Editing a nanobody against the archaeal UPF0201 protein IPdc08_01048

The starting design was a 118-residue nanobody (VHH) that sat with all three CDRs against the archaeal UPF0201 protein IPdc08_01048, mostly near the target's C-terminus. None of these binders was made or assayed; their structures and binding effects are predictions. Residues are numbered sequentially along each chain, not by an antibody scheme.

Target sequence: MKISLKAVIYPTENSEKVSKAVKNIFPDLKLEVEKRKGYSVIKGKAKEIKALEKLYKMLRKEKILDTARNALMRTKQEDKVFFTINKQAAYVGRLNFSVESTLGAIEVEIEDGNIDVFIDWLAPETFEGKEI

Starting design: QVQLVESGGGLVRPGGSLRLSCAASGSIASFLQMGWYRQAPGKQRELVARILYYGNTNYADSVKGRFTISRDNAKNAVYLQMNSLKPEDTAVYYCNAYRGSSGRTDYWGQGTQVTVSS

Modelled complex:
């Protein structure tokens, strides 16, 4: 499996706050900051499922498995899925998959040889509010 | 199609231990979930323990700390180590395999009897 993360840090944003937003959801992901002309980019990569352990737990605690599943299924291509997480929500420790800000989102791509099993693992179908 | 065969059940005294085994006739490596369910006379079947594709586990509250589920994909097998057994654990134990929502196929074993009695 391959995990790739990207978040743009715009000039009007605090780089420490954007980094914290990412770490609140992906505490085990090694992050690198690349400076660009007029902005910065946070990047992260991992090959192990441990990097998604916090996300897995948060999806269940916040009871948003159906929303997450819909987001993953809409973007599934071959062996990949792609989703975005709202930076402001992530900064306060919440998950929100909508992008409502001109300041972009935390962009995540997952590649796995068993992508359908990955989707079912992260965001299973539910019945009467319970995992099935 | 996958067939599941449980073994390791039997009669044991309270405080004793048993290890249940579930042998699969085919590969279980790509299954979302493997699990153990149990059903006592007059009761509904209940989840005892499950192990997911990436190795995370869940247990019924009544067995936490006493039971351990594990899987061996090379042997196409799933195990339930049951320690500190109580009379309330008396039931038929069923192995279950679930491919996930995209496959929507559950496979069930025929069950093995576990009896905990003086």
């Amino acid at each position: 499996m391959k995990i790739s993360l990207k978040a743009v840090i715009y000039p009007t944003e605090n780089s420490e706050k954007v980094s914290k937003a990412v770490k609140n959801i992906f505490p085990d992901l090694k992050l690198e900051v690349e400076k660009r002309k007029g902005y910065s980019v946070i990047k992260g990569k991992a090959k192990e499922i441990k990097a998604l352990e916090k996300l897995y737990k948060m999806l269940r605690k916040e009871k948003i498995l159906d929303t997450a599943r819909n987001a993953l299924m809409r973007t599934k291509q071959e062996d990949k899925v792609f989703f975005t997480i709202n930076k402001q929500a992530a900064y306060v420790g919440r998950l929100n998959f909508s992008v409502e800000s001109t300041l972009g989102a935390i962009e995540v791509e997952i590649e796995d040889g068993n992508i359908d099993v990955f989707i079912d693992w992260l965001a299973p179908e539910t019945f009467e509010g319970k995992e099935i | 199609q996958v067939q599941l065969v449980e073994s390791g059940g039997g009669l044991v005294r309270p405080g004793g231990s048993l290890r249940l085994s579930c042998a699969a006739s085919g590969s279980i490596a790509s299954f979302l979930q493997m699990g153990w369910y149990r059903q006592a006379p007059g009761k509904q079947r209940e989840l005892v323990a499950r192990i997911l594709y990436y190795g995370n586990t869940n247990y019924a509250d009544s067995v936490k700390g006493r039971f351990t589920i594990s899987r061996d994909n090379a042997k196409n097998a799933v195990y339930l180590q049951m320690n500190s057994l109580k009379p309330e654990d008396t039931a038929v134990y069923y192995c279950n395999a679930y491919r996930g929502s995209s496959g929507r196929t559950d496979y069930w074993g025929q069950g093995t009897q576990v009896t905990v009695s003086s």

In CDR1, binder L32 rested against the target's helical residues D120 and W121. In CDR2, Y53 lay on target N114 and V117 and hydrogen-bonded to N114, Y54 met a hydrophobic cluster of target M1, I49, F118 and W121, and N56 hydrogen-bonded to target Y56 and W121. In CDR3, S101 bonded through its backbone to target D120 and touched target E125, which formed a salt bridge with binder R104. Each variant was built on and compared with the best design so far, called the baseline.

Variant 1. S30G, in CDR1, made predicted binding stronger and became the baseline. The serine had only grazed target V117, and the glycine grazed N114 and V117. Elsewhere, binder Y98 settled against target I132 and binder S101 bonded to the backbone of E125 and I132, while binder Y53 and N56 lost their respective packing with target N114 and bond to target Y56. Glycine's flexibility may have let the loops reseat.

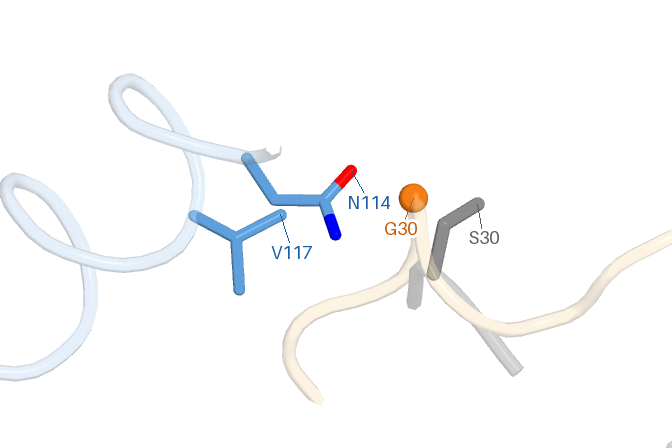
S30G beside target N114 and V117, with the old side chain in gray, the new one in orange and target residues in blue. Only one of the repeated predictions is pictured each time, with dashes for its possible hydrogen bonds; the text counts only contacts that most of the models share.

Variant 2. With Y53Q, in CDR2, predicted binding was far weaker. The tyrosine had covered target V117, whereas the variant had no reliable bound pose. A flexible, polar glutamine was probably a poor substitute for a ring lying on valine.

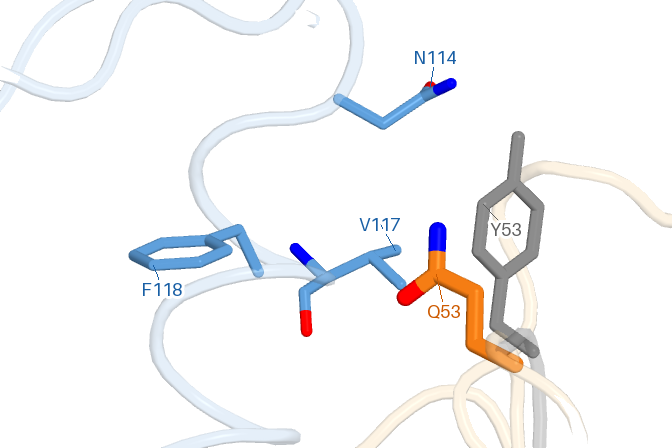
Y53Q, laid onto the earlier design's pose, with target N114, V117 and F118.

Variant 3. S101Y, in CDR3, weakened predicted binding sharply. The serine had bonded to the backbone of target E125 and I132, and through its own backbone to D120. The variant could not be placed with confidence, so the bulky ring may have been hard to accommodate in this baseline.

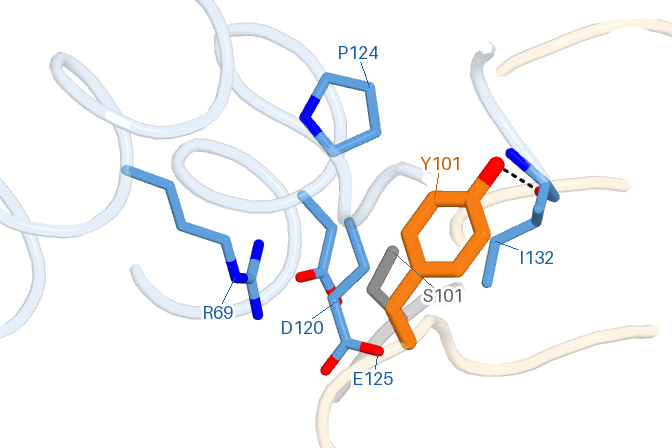
S101Y among target R69, D120, P124, E125 and I132.

Variant 4. Q33R, in CDR1, gave stronger predicted binding and was carried forward. Glutamine had made no lasting contact, but arginine hydrogen-bonded to the backbone of I132, the target's last residue. A long, positive side chain plausibly suited this acidic tail. Binder S101 also gained bonds to target R69 and D120 while letting go of E125, and binder Y98 left I132.

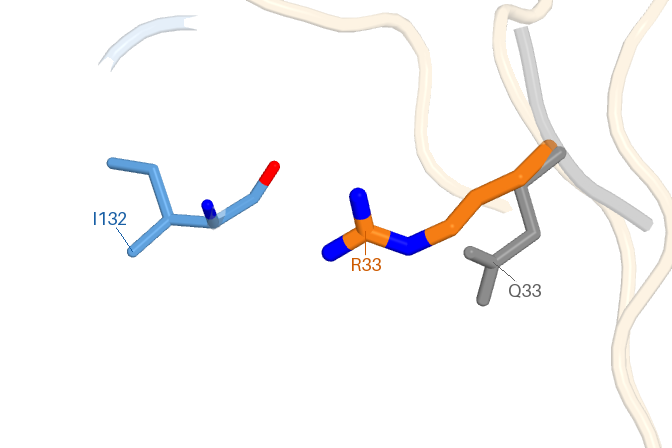
Q33R next to target I132.

Variant 5. L52G, in CDR2, left predicted binding much weaker. Leucine had leaned on target W121; glycine made no consistent contact, and binder N56 lost its hydrogen bond to the same tryptophan. Removing the side chain likely cost both hydrophobic cover and support for the loop.

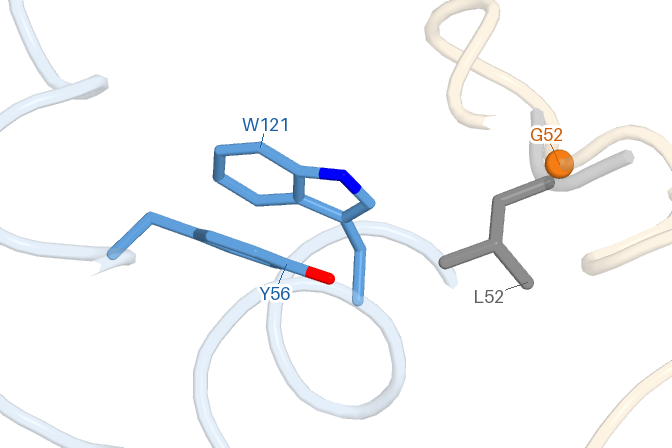
L52G with target Y56 and W121.

Variant 6. For L32M, in CDR1, predicted binding was weaker. Leucine had touched target D120 and W121, and methionine kept only D120. The branched side chain seemed to fit the tryptophan better than a linear, more flexible one.

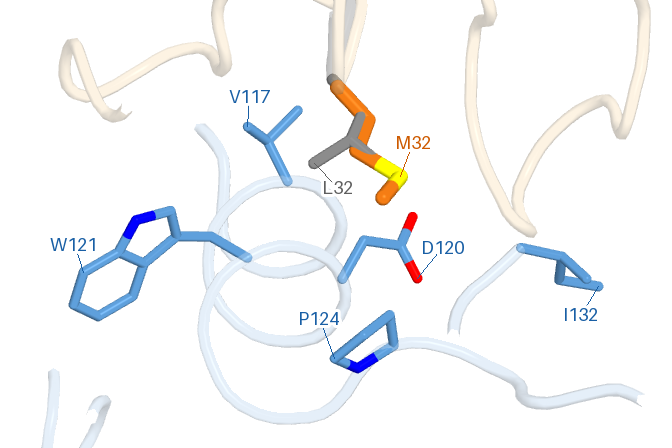
L32M near target V117, D120, W121, P124 and I132.

Variant 7. L52Y made predicted binding far stronger and joined the baseline. Tyrosine lay against target W121 as leucine had, and binder Y54 gained a hydrogen bond to target D112. An aromatic ring may have matched the broad tryptophan better and positioned CDR2 for that bond.

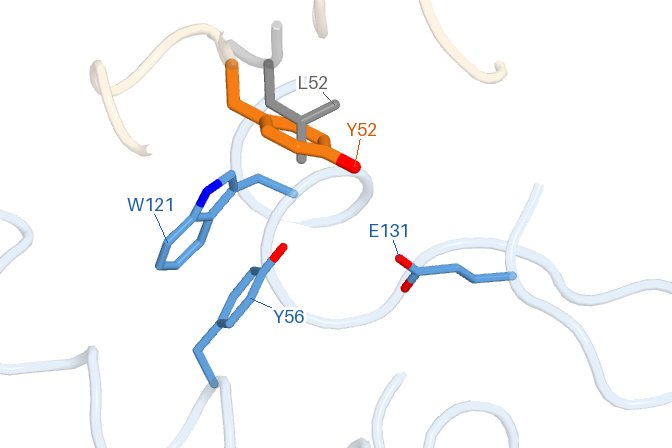
L52Y alongside target Y56, W121 and E131.

Variant 8. After L32Y, predicted binding was far weaker. The new ring still met target D120 and W121, but binder Y52 lost its hold on W121. The larger residue probably crowded its neighbor off the tryptophan they had shared.

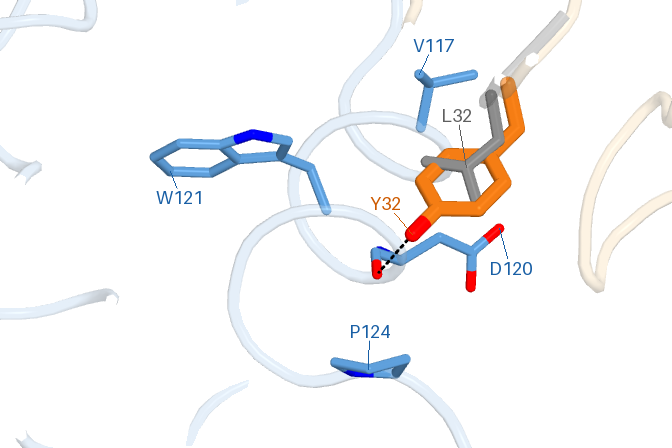
L32Y with target V117, D120, W121 and P124.

Variant 9. Y52L and Y54N together greatly weakened predicted binding. The restored leucine did not stay on target W121, and N54 kept target I49 and W121 but lost M1, F118 and the D112 bond. Binder Y53 picked up target I49, F118 and D112, while binder R33 and N56 lost their bonds to I132 and W121, respectively. This suggested a rearrangement that compensated poorly for the missing rings, though the two edits' shares could not be separated.

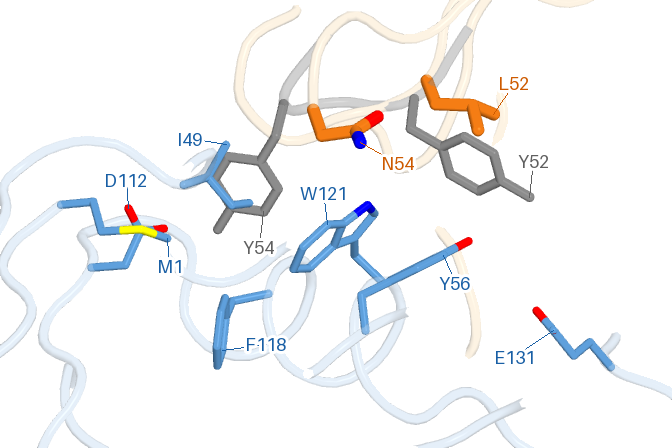
Y52L and Y54N amid target M1, I49, D112, F118 and W121.

Variant 10. Y53W produced much weaker predicted binding. In this baseline the tyrosine lay against target N114 and V117 and hydrogen-bonded to N114; with tryptophan, no dependable pose emerged. Since glutamine had also fared badly, the site appeared to favor tyrosine's particular size and shape.

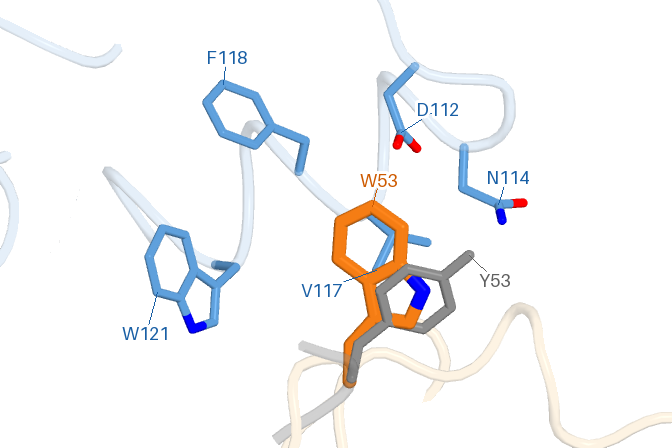
Y53W near target D112, N114, V117, F118 and W121.

Variant 11. With R33L, predicted binding became far weaker. Arginine had bonded to the backbone of target I132, which a leucine side chain cannot do. Losing that link was a plausible cause, but the variant's placement was too uncertain to show it.

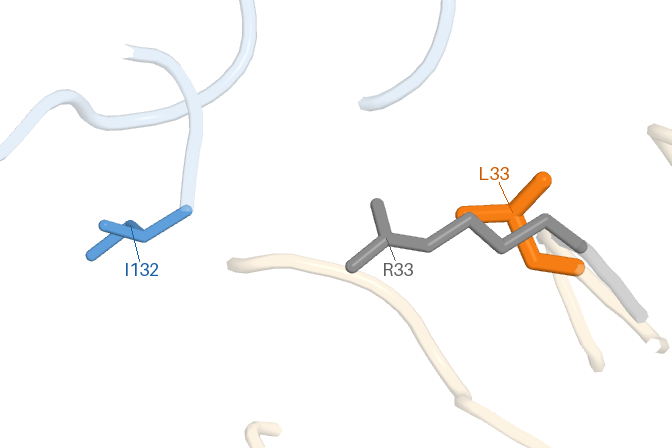
R33L beside target I132.

Variant 12. Y54F weakened predicted binding. Phenylalanine stayed in the cluster of target M1, I49, F118 and W121 but made no hydrogen bond to D112. Because only the hydroxyl was removed, that bond likely contributed in this baseline.

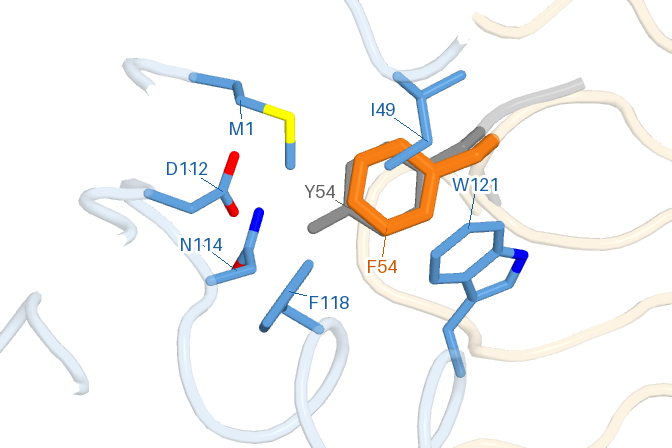
Y54F among target M1, I49, D112, F118 and W121.

Variant 13. Y98F and S101Y, both in CDR3, strengthened predicted binding, and both were kept. Binder Y98 had returned to target I132 in the baseline, whereas F98 made no stable contact. Y101 gave up serine's side-chain bonds to target R69 and D120 but kept the backbone bond to D120, spread across D120, P124, E125 and I132, and bonded to the I132 backbone. Target E131 gained a salt bridge with binder R33, plus a hydrogen bond and close contact with binder Y52, while binder Y54 lost its D112 bond. S101Y alone had fared badly in variant 3, so its effect apparently depended on context. Y98F, the intervening Q33R and L52Y, or some combination could have made the difference.

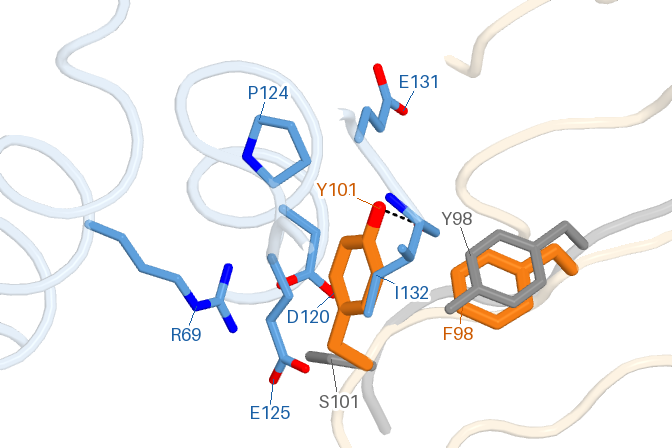
Y98F and S101Y with target R69, D120, P124, E125, E131 and I132.

Variant 14. Pairing N56Y in CDR2 with R104Q in CDR3 made predicted binding much weaker. The binder's new tyrosine still touched target W121 but lacked asparagine's hydrogen bonds to target Y56 and W121, and neutral Q104 lost the salt bridge to target E125. Either loss, or both, could have been responsible.

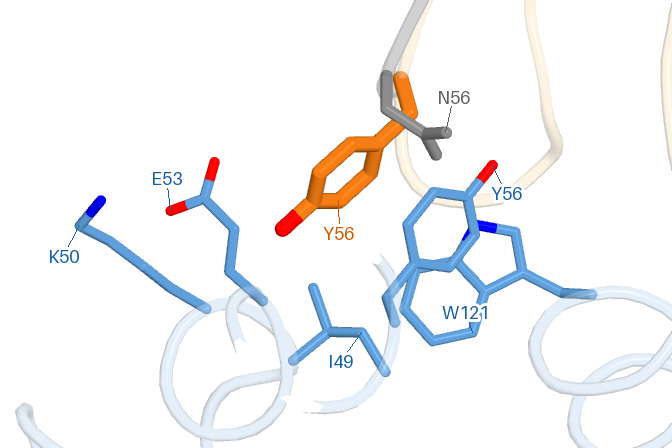
The binder's N56Y edit near target I49, K50, E53, Y56 and W121.

Variant 15. R33K left predicted binding about the same, and the baseline kept arginine. Lysine reproduced both the salt bridge with target E131 and the bond to the I132 backbone. Reach and positive charge therefore seemed to matter more than the exact end group.

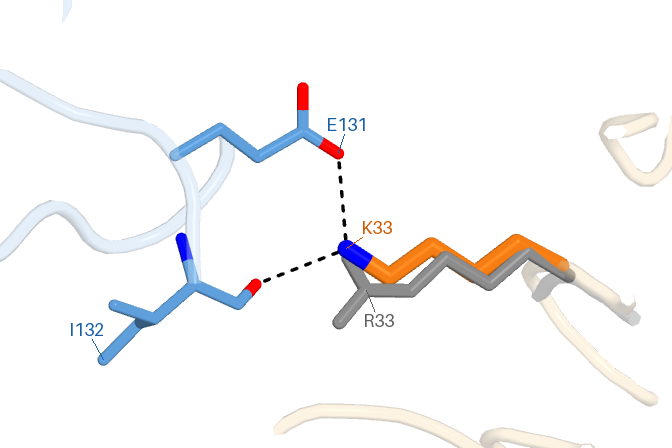
R33K next to target E131 and I132.

Variant 16. R33I resulted in far weaker predicted binding. Isoleucine held neither target E131 nor I132, and binder Y52 no longer rested against E131. Like leucine before it, this nonpolar side chain presumably had little to offer the charged tail.

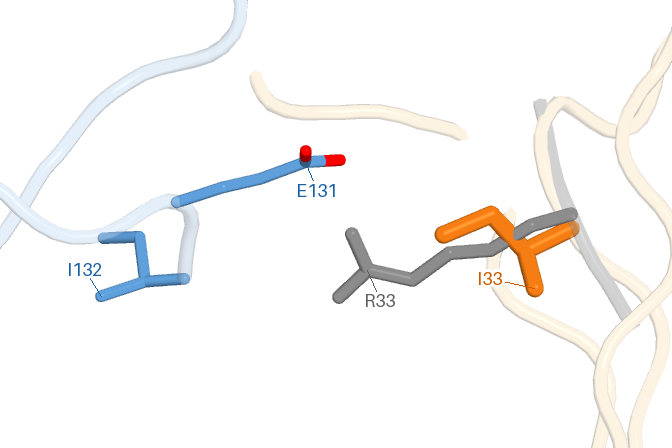
R33I with target E131 and I132.

The best design overall was variant 13, carrying S30G, Q33R, L52Y, Y98F and S101Y. Its predicted binding was far stronger than that of the starting design, and its interface was modelled with confidence.

Final design: QVQLVESGGGLVRPGGSLRLSCAASGSIAGFLRMGWYRQAPGKQRELVARIYYYGNTNYADSVKGRFTISRDNAKNAVYLQMNSLKPEDTAVYYCNAFRGYSGRTDYWGQGTQVTVSS

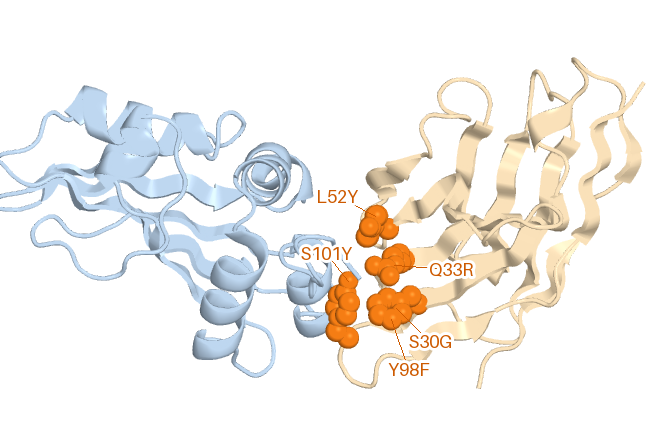
The final complex, with the target in pale blue, the binder in pale orange and the side chains that differ from the start as orange spheres.

The predictions favored a binder that surrounded target W121 and its hydrophobic neighbors with closely fitted side chains: leucine at binder position 32 and tyrosines at 52, 53 and 54, with glycine nearby at 30. They also favored engaging the target's acidic tail through arginine or lysine at binder position 33. Tyrosine at 101 covered target D120, P124, E125 and I132, but was favored only in a binder that also held R33, Y52 and F98. Binder N56 and R104 supplied hydrogen bonds and a salt bridge that appeared worth keeping, although they were only edited together. The predictions argued against methionine or tyrosine at 32, nonpolar residues at 33, smaller side chains at 52, glutamine or tryptophan at 53, and removal of the hydroxyl at 54.